Target: AIDA repeat-containing protein from Salmonella enterica, VNSGGTQTLFDGAVSENAIINNSGVQNVSSGAVANSTTLNSGGTQHVRAGGSASGTIINASGLQNILSGGSAVSAVVNNAGTQTVNNGGHALNTVVSSGGFQRVSAGGVATGTTITNGGFQNVSSGGRTVSTTVNSGGTQTLFDGAVSENAIINNSGVQNVSSGA

Starting binder, a 79-residue minibinder: SEEEEEEDDEEERLLLQYLADALEDFRRILRMFRRSLGSSSRRRRPGLAVVGATLNNLGNAAAAFARFAAFRRRKRRRQ

This is the structural model for those sequences.
Amino acid sequence: VNSGGTQTLFDGAVSENAIINNSGVQNVSSGAVANSTTLNSGGTQHVRAGGSASGTIINASGLQNILSGGSAVSAVVNNAGTQTVNNGGHALNTVVSSGGFQRVSAGGVATGTTITNGGFQNVSSGGRTVSTTVNSGGTQTLFDGAVSENAIINNSGVQNVSSGA
Amino acid sequence: SEEEEEEDDEEERLLLQYLADALEDFRRILRMFRRSLGSSSRRRRPGLAVVGATLNNLGNAAAAFARFAAFRRRKRRRQ
């Protein structure tokens, strides 16, 4: 997908190895599956109701936006890329490193996230994470009202918890 | 077309929501950082790195919205 172009997947469509650059957009909905998509140079992937993304690599200010009813599995977030898990969205087994950013909004759920050196996870009020692993150089931040269940903080991993004060 | 315009309206809404959320996250992380400056509490405070990362995310959101708005303006001129 080229600059400014949009690829829309629905009705069980399958995309393999798409590369979304230069503000291109990939929409994944209605039982569609996107496998091994790479987001660069501000590329965006929206995973909508009934859509699934597997193995998405998010770099160079790319955005994976997981919406209500959408699911992303095994995403890798690097180099100023962002994964946003919105209300009703679910991310499974995301790896966040090298300046990557995972944001879990109210009503969103991230399960099994691994945060490595230079990665960040911010959990907003009403957001929920389960089994996040924070390794050396990784940072998990919990805002007031965020829930982090069964987090594992290894070595020099950092967990910031809002005091409410 | 009407369908295309509706799709563009939805994309704009999603990008605006992303921008709004990024701004709120930045405001919250700054509040945590500022409050921690007056404390020697054992509770860890966010370091400058996480403040910077959250600010960078806000910049990405703003840039994404701006690029899409420019795209829509160019498309409308062609119609």
């Amino acid at each position: 997908v080229n600059s400014g172009g949009t690829q829309t997947l629905f009705d069980g469509a399958v995309s393999e190895n798409a590369i979304i650059n230069n503000s291109g957009v990939q929409n994944v909905s209605s039982g569609a599956v996107a496998n091994s998509t790479t987001l660069n140079s501000g590329g965006t992937q929206h995973v909508r109701a009934g859509g699934s993304a597997s193995g998405t690599i998010i770099n160079a200010s790319g955005l994976q936006n997981i919406l209500s009813g959408g699911s992303a599995v095994s995403a890798v977030v690097n180099n100023a890329g962002t994964q946003t898990v919105n209300n009703g969205g679910h991310a499974l087994n995301t790896v966040v490193s090298s300046g990557g950013f995972q944001r879990v909004s109210a009503g969103g759920v991230a399960t099994g996230t691994t945060i490595t050196n230079g990665g960040f996870q911010n959990v907003s009020s009403g957001g929920r994470t389960v089994s996040t692993t924070v390794n050396s150089g990784g940072t998990q931040t919990l805002f007031d009202g965020a829930v982090s269940e069964n987090a594992i903080i290894n070595n020099s991993g950092v967990q910031n918890v809002s005091s409410g004060a | 077309s009407e369908e295309e315009e509706e799709e563009d309206d939805e994309e704009e809404r999603l990008l605006l929501q992303y921008l709004a959320d990024a701004l709120e996250d930045f405001r919250r992380i700054l509040r945590m950082f500022r409050r921690s400056l007056g404390s020697s509490s054992r509770r860890r405070r966010p370091g400058l790195a996480v403040v910077g990362a959250t600010l960078n995310n806000l910049g990405n959101a703003a840039a994404a919205f701006a690029r899409f708005a420019a795209f829509r303006r160019r498309k409308r001129r062609r119609q």

Every structure and every effect on binding described here is what a structure prediction model expects; none of it has been measured, and real binding may differ.

## Step 1: Glu11Thr

Under Glu11Thr, the affinity of this binder is predicted to move downward. Residue 11 lies in the first half of the binder's helix 1. In the starting design, Glu11 packs against the target's Val25 and His46 and also hydrogen-bonds to His46. Thr11 keeps only the Val25 contact. The likely reason is size: threonine's side chain is shorter, and nothing replaces the lost partner at His46. The starting design remains the incumbent.

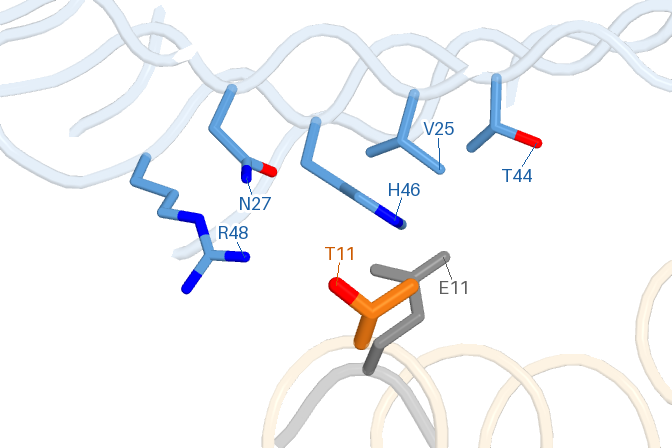
Close-up of Glu11Thr, with the old side chain in gray, the new one in orange and target residues including Val25, Thr44 and His46 in blue. Throughout, dashed lines are the polar contacts of just the one model drawn; only those that persist from model to model count as bonds in the text.

## Step 2: Arg35Thr

The Arg35Thr mutation is predicted to spare affinity for the target. Residue 35 sits toward the end of helix 1. Arg35 has no steady contact with the target in the incumbent, and neither does Thr35. Swapping a long, charged side chain for a small, neutral one therefore removes nothing that the model was relying on, which probably explains the flat result. The incumbent stays as it was, with Arg35.

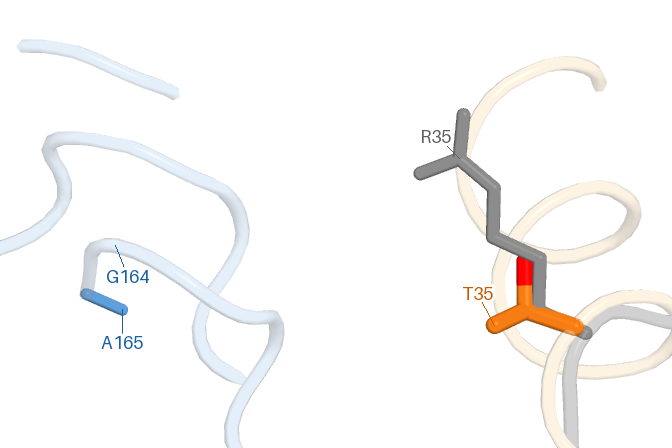
Close-up of Arg35Thr, with the target's Gly164 and Ala165 drawn.

## Step 3: Glu11Arg, Asp21Glu and Asn57Arg

In comparison to the incumbent, the binder carrying Glu11Arg, Asp21Glu and Asn57Arg shows a large predicted loss of affinity for the target. Three contacts are at stake. Glu11 holds His46 and Val25, and Asp21, further along helix 1, forms a salt bridge with the target's Arg103. Asn57, on helix 2, hydrogen-bonds to Thr82 and packs on Phe101. The model cannot place the triple mutant reliably on the target, so there are no new contacts to read. Two added arginines near a surface that already presents Arg103 may be unwelcome, but the mutations came together and the blame cannot be divided. The incumbent is unchanged.

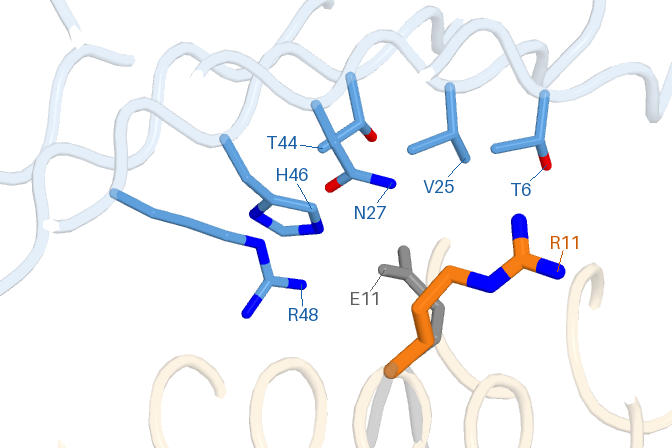
Close-up of Glu11Arg, the variant laid onto the earlier design's pose, with target residues including Val25, Thr44, His46 and Arg48.

## Step 4: Ile29Val, Met32Glu and Val50Ile

Carrying Ile29Val, Met32Glu and Val50Ile, the binder is predicted to bind worse than the incumbent. Residues 29 and 32 sit on the later part of helix 1, and residue 50 near the start of helix 2. Val29 still packs on the target's Phe143, as Ile29 did. Met32 had covered Thr141, Phe143 and Ser162, whereas Glu32 keeps only a hydrogen bond to Ser162. Ile50 holds Phe120 but gives up Thr139. Hydrogen bonds from Asp25 to Ser124 and from Thr54 to Asn122 disappear as well. The clearest change is the exchange of a greasy methionine for a charged glutamate beside an aromatic ring, a plausible though unisolated cause. None of the three is carried forward.

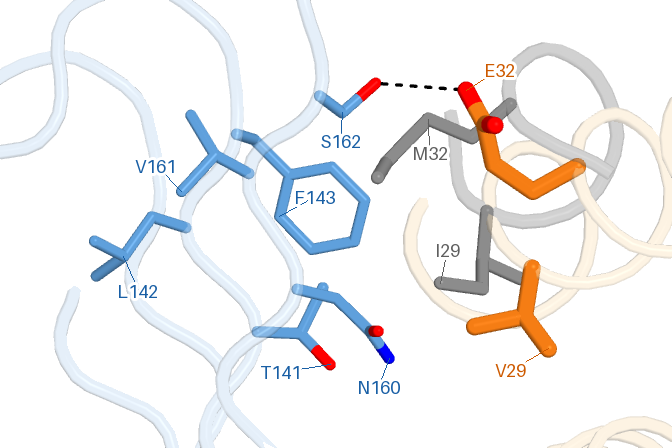
Close-up of Met32Glu and Ile29Val, with target residues including Thr141, Phe143, Asn160 and Ser162.

## Step 5: Glu11Leu, Asp25Ser and Asn60Asp

Under Glu11Leu, Asp25Ser and Asn60Asp, the affinity of this binder is predicted to move sharply downward. In the incumbent, Asp25 on helix 1 bridges to the target's Arg103, hydrogen-bonds to Ser124 and packs on Phe143. Asn60 on helix 2 hydrogen-bonds to Ser61 and to the backbone of Ala80. No trustworthy pose emerges for the variant, so its contacts are unknown. Serine at 25 cannot pair its charge with Arg103, since it has none, and leucine at 11 cannot hydrogen-bond to His46. Either could contribute, but the set does not separate them. The incumbent stands.

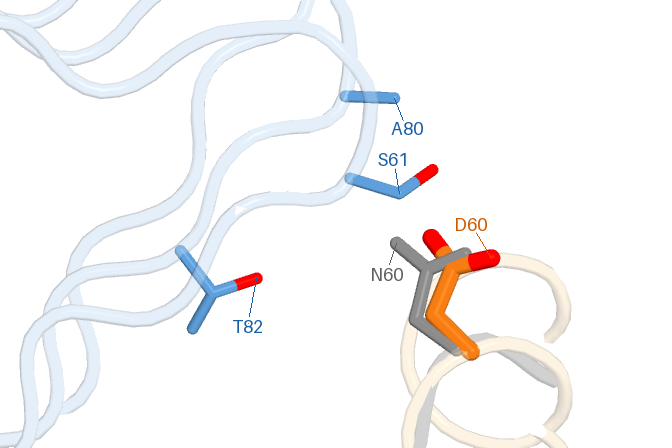
Close-up of Asn60Asp, the variant laid onto the earlier design's pose, with the target's Ser61, Ala80 and Thr82.

## Step 6: Asp21Leu and Asn57Ser

The Asp21Leu and Asn57Ser mutations, taken together, are predicted to spare affinity for the target. Asp21 loses its salt bridge with Arg103, and Leu21 makes only light contact with Thr84, Asn86, Arg103 and Ser105. On helix 2, Ser57 still packs on Phe101 and now hydrogen-bonds to Arg103 instead of Thr82. That new polar contact may partly offset the lost charge pair, though the pair of mutations leaves this open. With no predicted gain, the incumbent keeps Asp21 and Asn57.

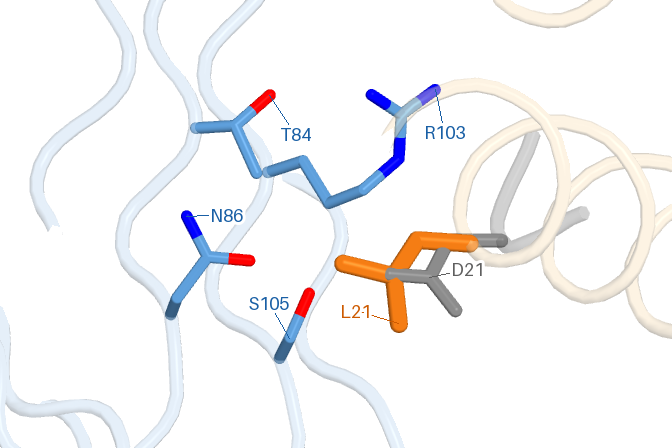
Close-up of Asp21Leu, with the target's Thr84, Asn86, Arg103 and Ser105.

## Step 7: Asp21Glu, Arg35Lys and Asn56Arg

In comparison to the incumbent, the binder carrying Asp21Glu, Arg35Lys and Asn56Arg shows no predicted change in affinity for the target. Glu21 has the same negative charge as Asp21 and preserves both the packing and the salt bridge with Arg103. Lys35 only grazes Ser163. Arg56, on helix 2, brushes Ala80, Gly99 and Phe120, where Asn56 had touched Ala80 just as lightly. The main contact is conserved and the others are marginal, which fits a flat outcome. The incumbent is still the starting design.

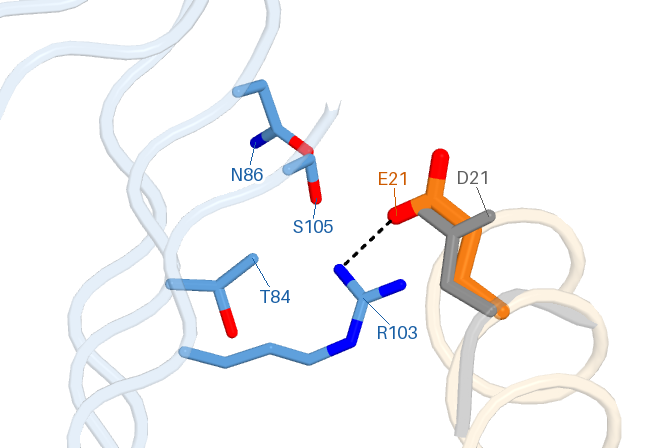
Close-up of Asp21Glu, with the target's Thr84, Asn86, Arg103 and Ser105.

## Step 8: Glu11His and Tyr18Glu

Carrying Glu11His and Tyr18Glu, the binder is predicted to bind far better than the incumbent. His11 keeps the contacts with Val25 and His46, including the hydrogen bond, and adds packing on Thr44. One helix turn or two further on, Tyr18 had packed on Leu63 and Thr82. Glu18 stays against Leu63, packs on and hydrogen-bonds to Thr84, and forms a salt bridge with Arg103. Asp21 gives up its own bridge to that arginine, while Asn57 gains a hydrogen bond to it. Placing a negative charge where it can meet Arg103 is a reasonable explanation, but His11 arrived at the same time and may share the effect. This double mutant becomes the incumbent.

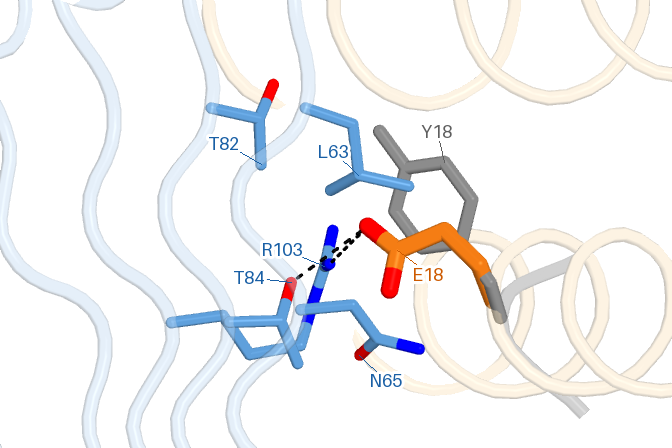
Close-up of Tyr18Glu, with the target's Leu63, Asn65, Thr82, Thr84 and Arg103.

## Step 9: Asn57Ser

Under Asn57Ser, the affinity of this binder is not predicted to move. That is notable, because Asn57 now hydrogen-bonds to both Thr82 and Arg103 and packs on Phe101, and Ser57 has no steady contact at all. The whole pose shifts, however. Ala49 reaches Val158, Asn56 packs on Phe120 and Asn60 packs on Phe101, while Asp25 loses Ser124 and both Val50 and Ala53 leave Phe120. The new contacts may compensate for the old ones. The incumbent keeps Asn57.

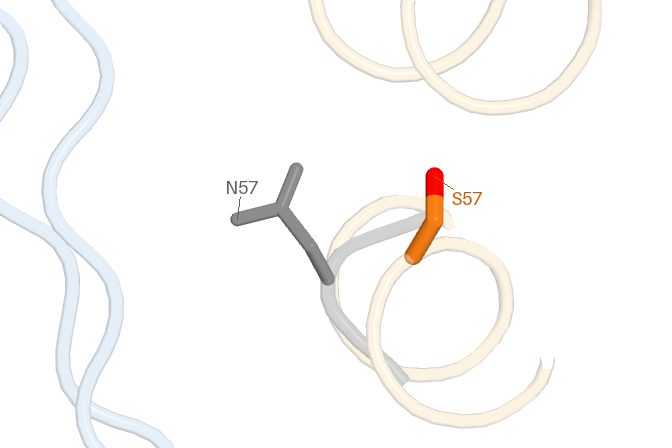
Close-up of Asn57Ser, the old binder laid onto the new pose, with no target residue close enough to be drawn.

## Step 10: Asp21Leu, Arg28Glu and Ala49Arg

The Asp21Leu, Arg28Glu and Ala49Arg mutations together are predicted to boost affinity for the target. In the incumbent, Asp21 merely grazes Asn86, Arg103 and Ser105, since Glu18 now holds the arginine. Leu21 packs on Ser105. At position 28 on helix 1, glutamate packs on Phe143 just as arginine did. Arg49, near the start of helix 2, lightly touches Gly118, Phe120 and Gly137. These are small changes, and they do not clearly account for the gain or show which mutation matters. All three are carried forward in the new incumbent.

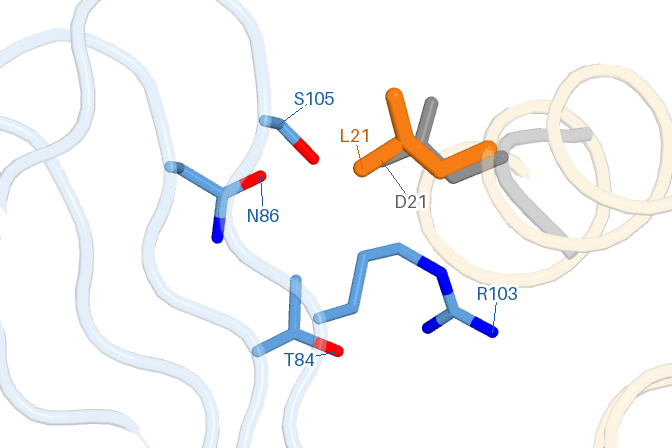
Close-up of Asp21Leu, with the target's Thr84, Asn86, Arg103 and Ser105.

## Step 11: Glu18Lys and Leu21Phe

In comparison to the incumbent, the binder carrying Glu18Lys and Leu21Phe shows a large predicted loss of affinity for the target. Lys18 still packs on Leu63 and touches Thr82, but the hydrogen bond to Thr84 and the salt bridge with Arg103 are gone. Phe21 packs on Thr84 and Arg103 rather than Ser105. Arg35 gains a hydrogen bond to Ser163, while Asp25, Thr54 and Asn57 lose theirs to Ser124, Asn122 and Arg103. A positive lysine facing a positive arginine is the likeliest problem, though Phe21 cannot be cleared. The incumbent retains Glu18 and Leu21.

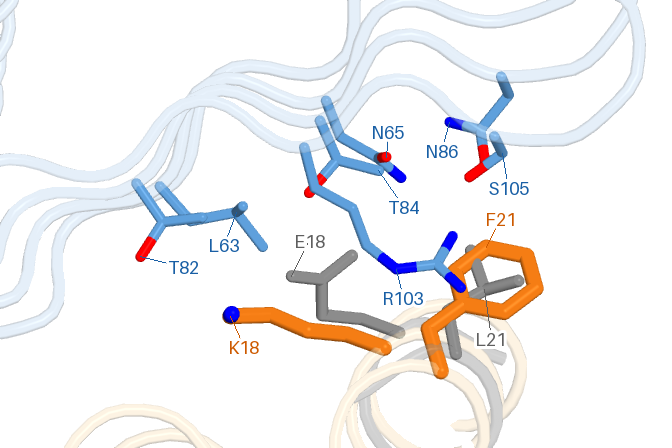
Close-up of Glu18Lys and Leu21Phe, with target residues including Leu63, Thr84, Arg103 and Ser105.

## Step 12: Glu18Phe, Arg35Asn and Ala53Val

Carrying Glu18Phe, Arg35Asn and Ala53Val, the binder is predicted to bind far worse than the incumbent. Phe18 packs on Leu63 and Thr82, much as the original tyrosine did, and has no charge to offer Arg103. Asn35 loses the light touches that Arg35 made with Asp144, Ser162 and Ser163. Val53, on helix 2, still packs on Phe120. Leu21 moves from Ser105 to Arg103, and Asn57 drops its hydrogen bond to Arg103. Losing the salt bridge at 18 is the most visible change, but the three mutations are not separated. The incumbent is unchanged.

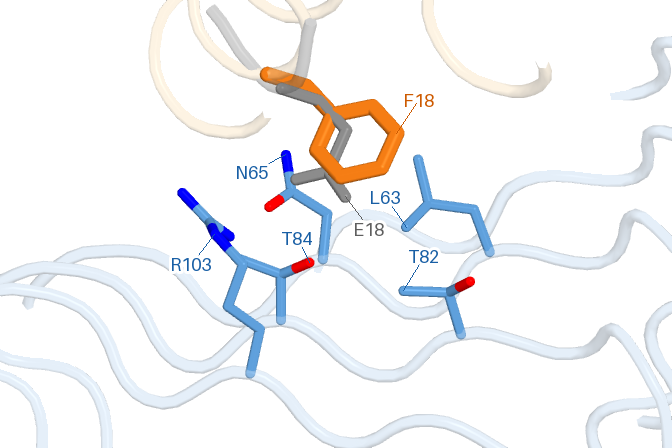
Close-up of Glu18Phe, with the target's Leu63, Asn65, Thr82, Thr84 and Arg103.

## Step 13: Glu10Asp and Glu18Ala

Under Glu10Asp and Glu18Ala, the affinity of this binder is predicted to move downward. Asp10, early in helix 1, maintains the salt bridge with the target's Arg48 that Glu10 made. Ala18 only skims Leu63 and Arg103, without the hydrogen bond to Thr84 or the salt bridge. Asn60 recovers a hydrogen bond to the backbone of Ala80. Because the contact at 10 survives, the small, uncharged alanine at 18 is the more likely source of the predicted loss. Neither mutation is kept.

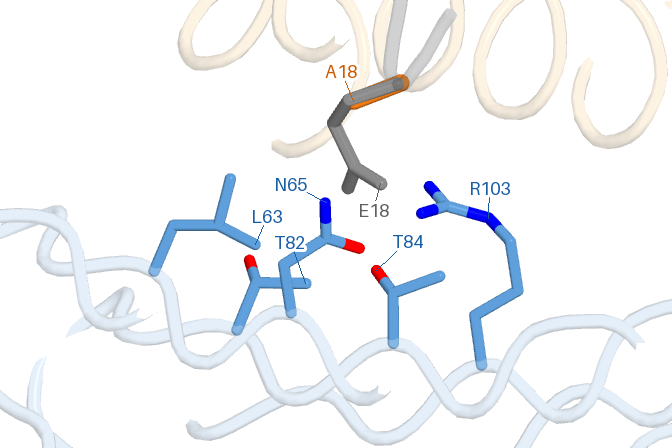
Close-up of Glu18Ala, with the target's Leu63, Asn65, Thr82, Thr84 and Arg103.

## Step 14: Gly47Leu

The Gly47Leu mutation is predicted to boost affinity for the target. Residue 47 is at the beginning of helix 2, where glycine makes no steady contact. Leu47 packs on the target's Asn160. Nearby, Pro46 now packs on Val158, and Arg35 gains a hydrogen bond to Ser163, while Val50 lets go of Thr139. Glycine has no side chain to offer, so the simplest reading is that leucine fills space that was going unused. As a single mutation, it earns the predicted gain alone, and the binder with Leu47 becomes the incumbent.

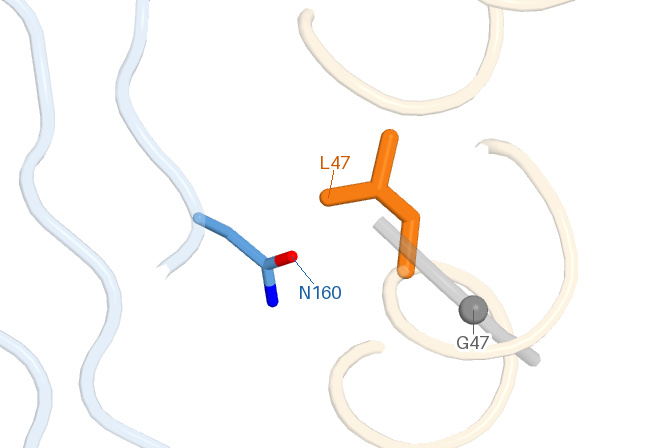
Close-up of Gly47Leu, with the target's Asn160.

## Step 15: Asp25Val and Phe71Trp

In comparison to the incumbent, the binder carrying Asp25Val and Phe71Trp shows a large predicted loss of affinity for the target. Asp25 bridges to Arg103, hydrogen-bonds to Ser124 and packs on Phe143. Phe71, late in helix 2, only skims Ser3 and Gly4. The model finds no dependable pose for the variant, so the new contacts cannot be described. Valine can neither pair with Arg103 nor hydrogen-bond through its side chain, which makes position 25 the stronger suspect, without proof. The incumbent keeps both original residues.

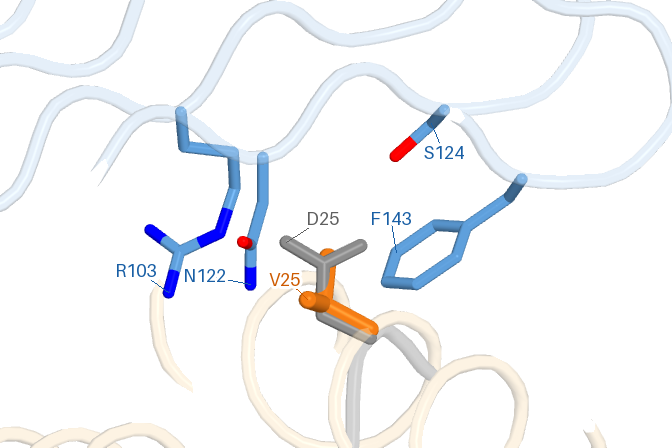
Close-up of Asp25Val, the variant laid onto the earlier design's pose, with the target's Arg103, Asn122, Ser124 and Phe143.

## Step 16: Glu10Asp and Ile29Ala

Carrying Glu10Asp and Ile29Ala, the binder is predicted to bind like the incumbent. Asp10 again holds Arg48. Ala29, being smaller, only brushes Phe143, where Ile29 had packed. Val50 picks up Thr141, but Gln17 loses its hydrogen bond to Asn86, Glu18 its packing on Thr84, and Arg35 its hydrogen bond to Ser163. On contacts alone a decline would seem likelier, so they do not explain the flat result. The incumbent keeps Glu10 and Ile29.

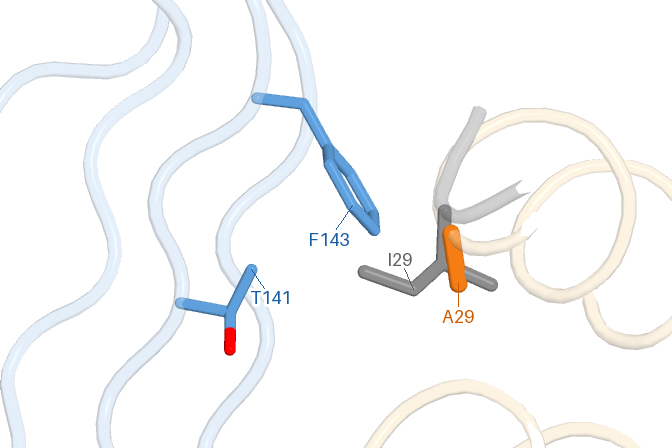
Close-up of Ile29Ala, with the target's Thr141 and Phe143.

## Step 17: Ile29Phe

Under Ile29Phe, the affinity of this binder is predicted to move downward. Phe29 only grazes Phe143, despite being larger than the isoleucine that packed there. Glu18 stops packing on Thr84, and Thr54 loses its hydrogen bond to Asn122. Two hydrogen bonds appear, one from the backbone of Pro46 to Asn160 and one from Asn60 to the backbone of Ala80. The bulk of phenylalanine may fit poorly here. The incumbent is not replaced.

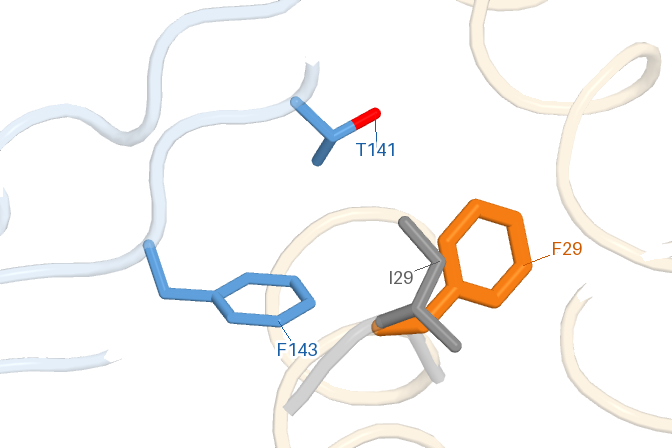
Close-up of Ile29Phe, with the target's Thr141 and Phe143.

## The best design

The best design is the one reached with Gly47Leu. It differs from the start by Glu11His, Tyr18Glu, Asp21Leu, Arg28Glu, Gly47Leu and Ala49Arg, and its predicted affinity is far better than that of the starting binder.

Final binder: SEEEEEEDDEHERLLLQELALALEDFREILRMFRRSLGSSSRRRRPLLRVVGATLNNLGNAAAAFARFAAFRRRKRRRQ

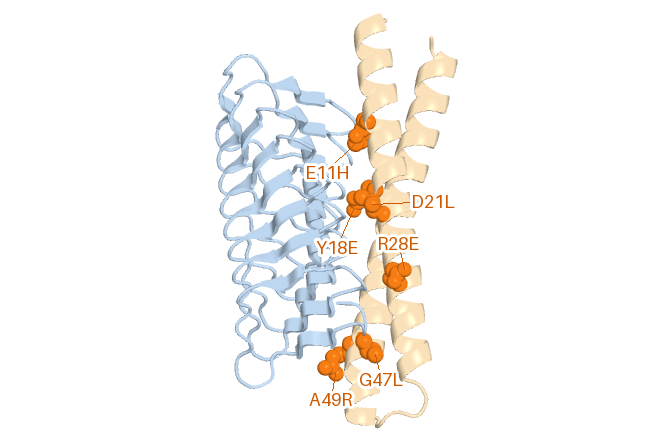
The whole final complex, with the target in pale blue, the binder in pale orange and the side chains that differ from the start as orange spheres.

## What this target wants from a binder

The predictions favor a binder that answers the target's Arg103 with negative charge. Glutamate at 18 is the best choice seen, and lysine, phenylalanine and alanine there all accompany predicted losses, though always alongside another mutation. Aspartate at 25 also meets Arg103, and both variants that removed it are predicted to fall far behind, again in company. Position 21 is more forgiving: once Glu18 is in place, leucine is acceptable there.

Near His46, position 11 calls for a side chain that can both pack and hydrogen-bond. Histidine appears in the best design, and threonine alone is predicted to be worse. At the Phe143 end, the predictions favor keeping Met32 and a mid-sized residue at 29, since phenylalanine there is predicted to weaken binding while alanine is tolerated alongside Glu10Asp. At the start of helix 2, leucine at 47 is the best-supported single gain.

Position 10 needs an acid for Arg48, and aspartate seems to serve as well as glutamate. Serine is tolerated at 57, and position 35 accepts threonine. What to avoid, as far as these predictions go, is placing positive charge opposite Arg103, or stripping the acids that face it.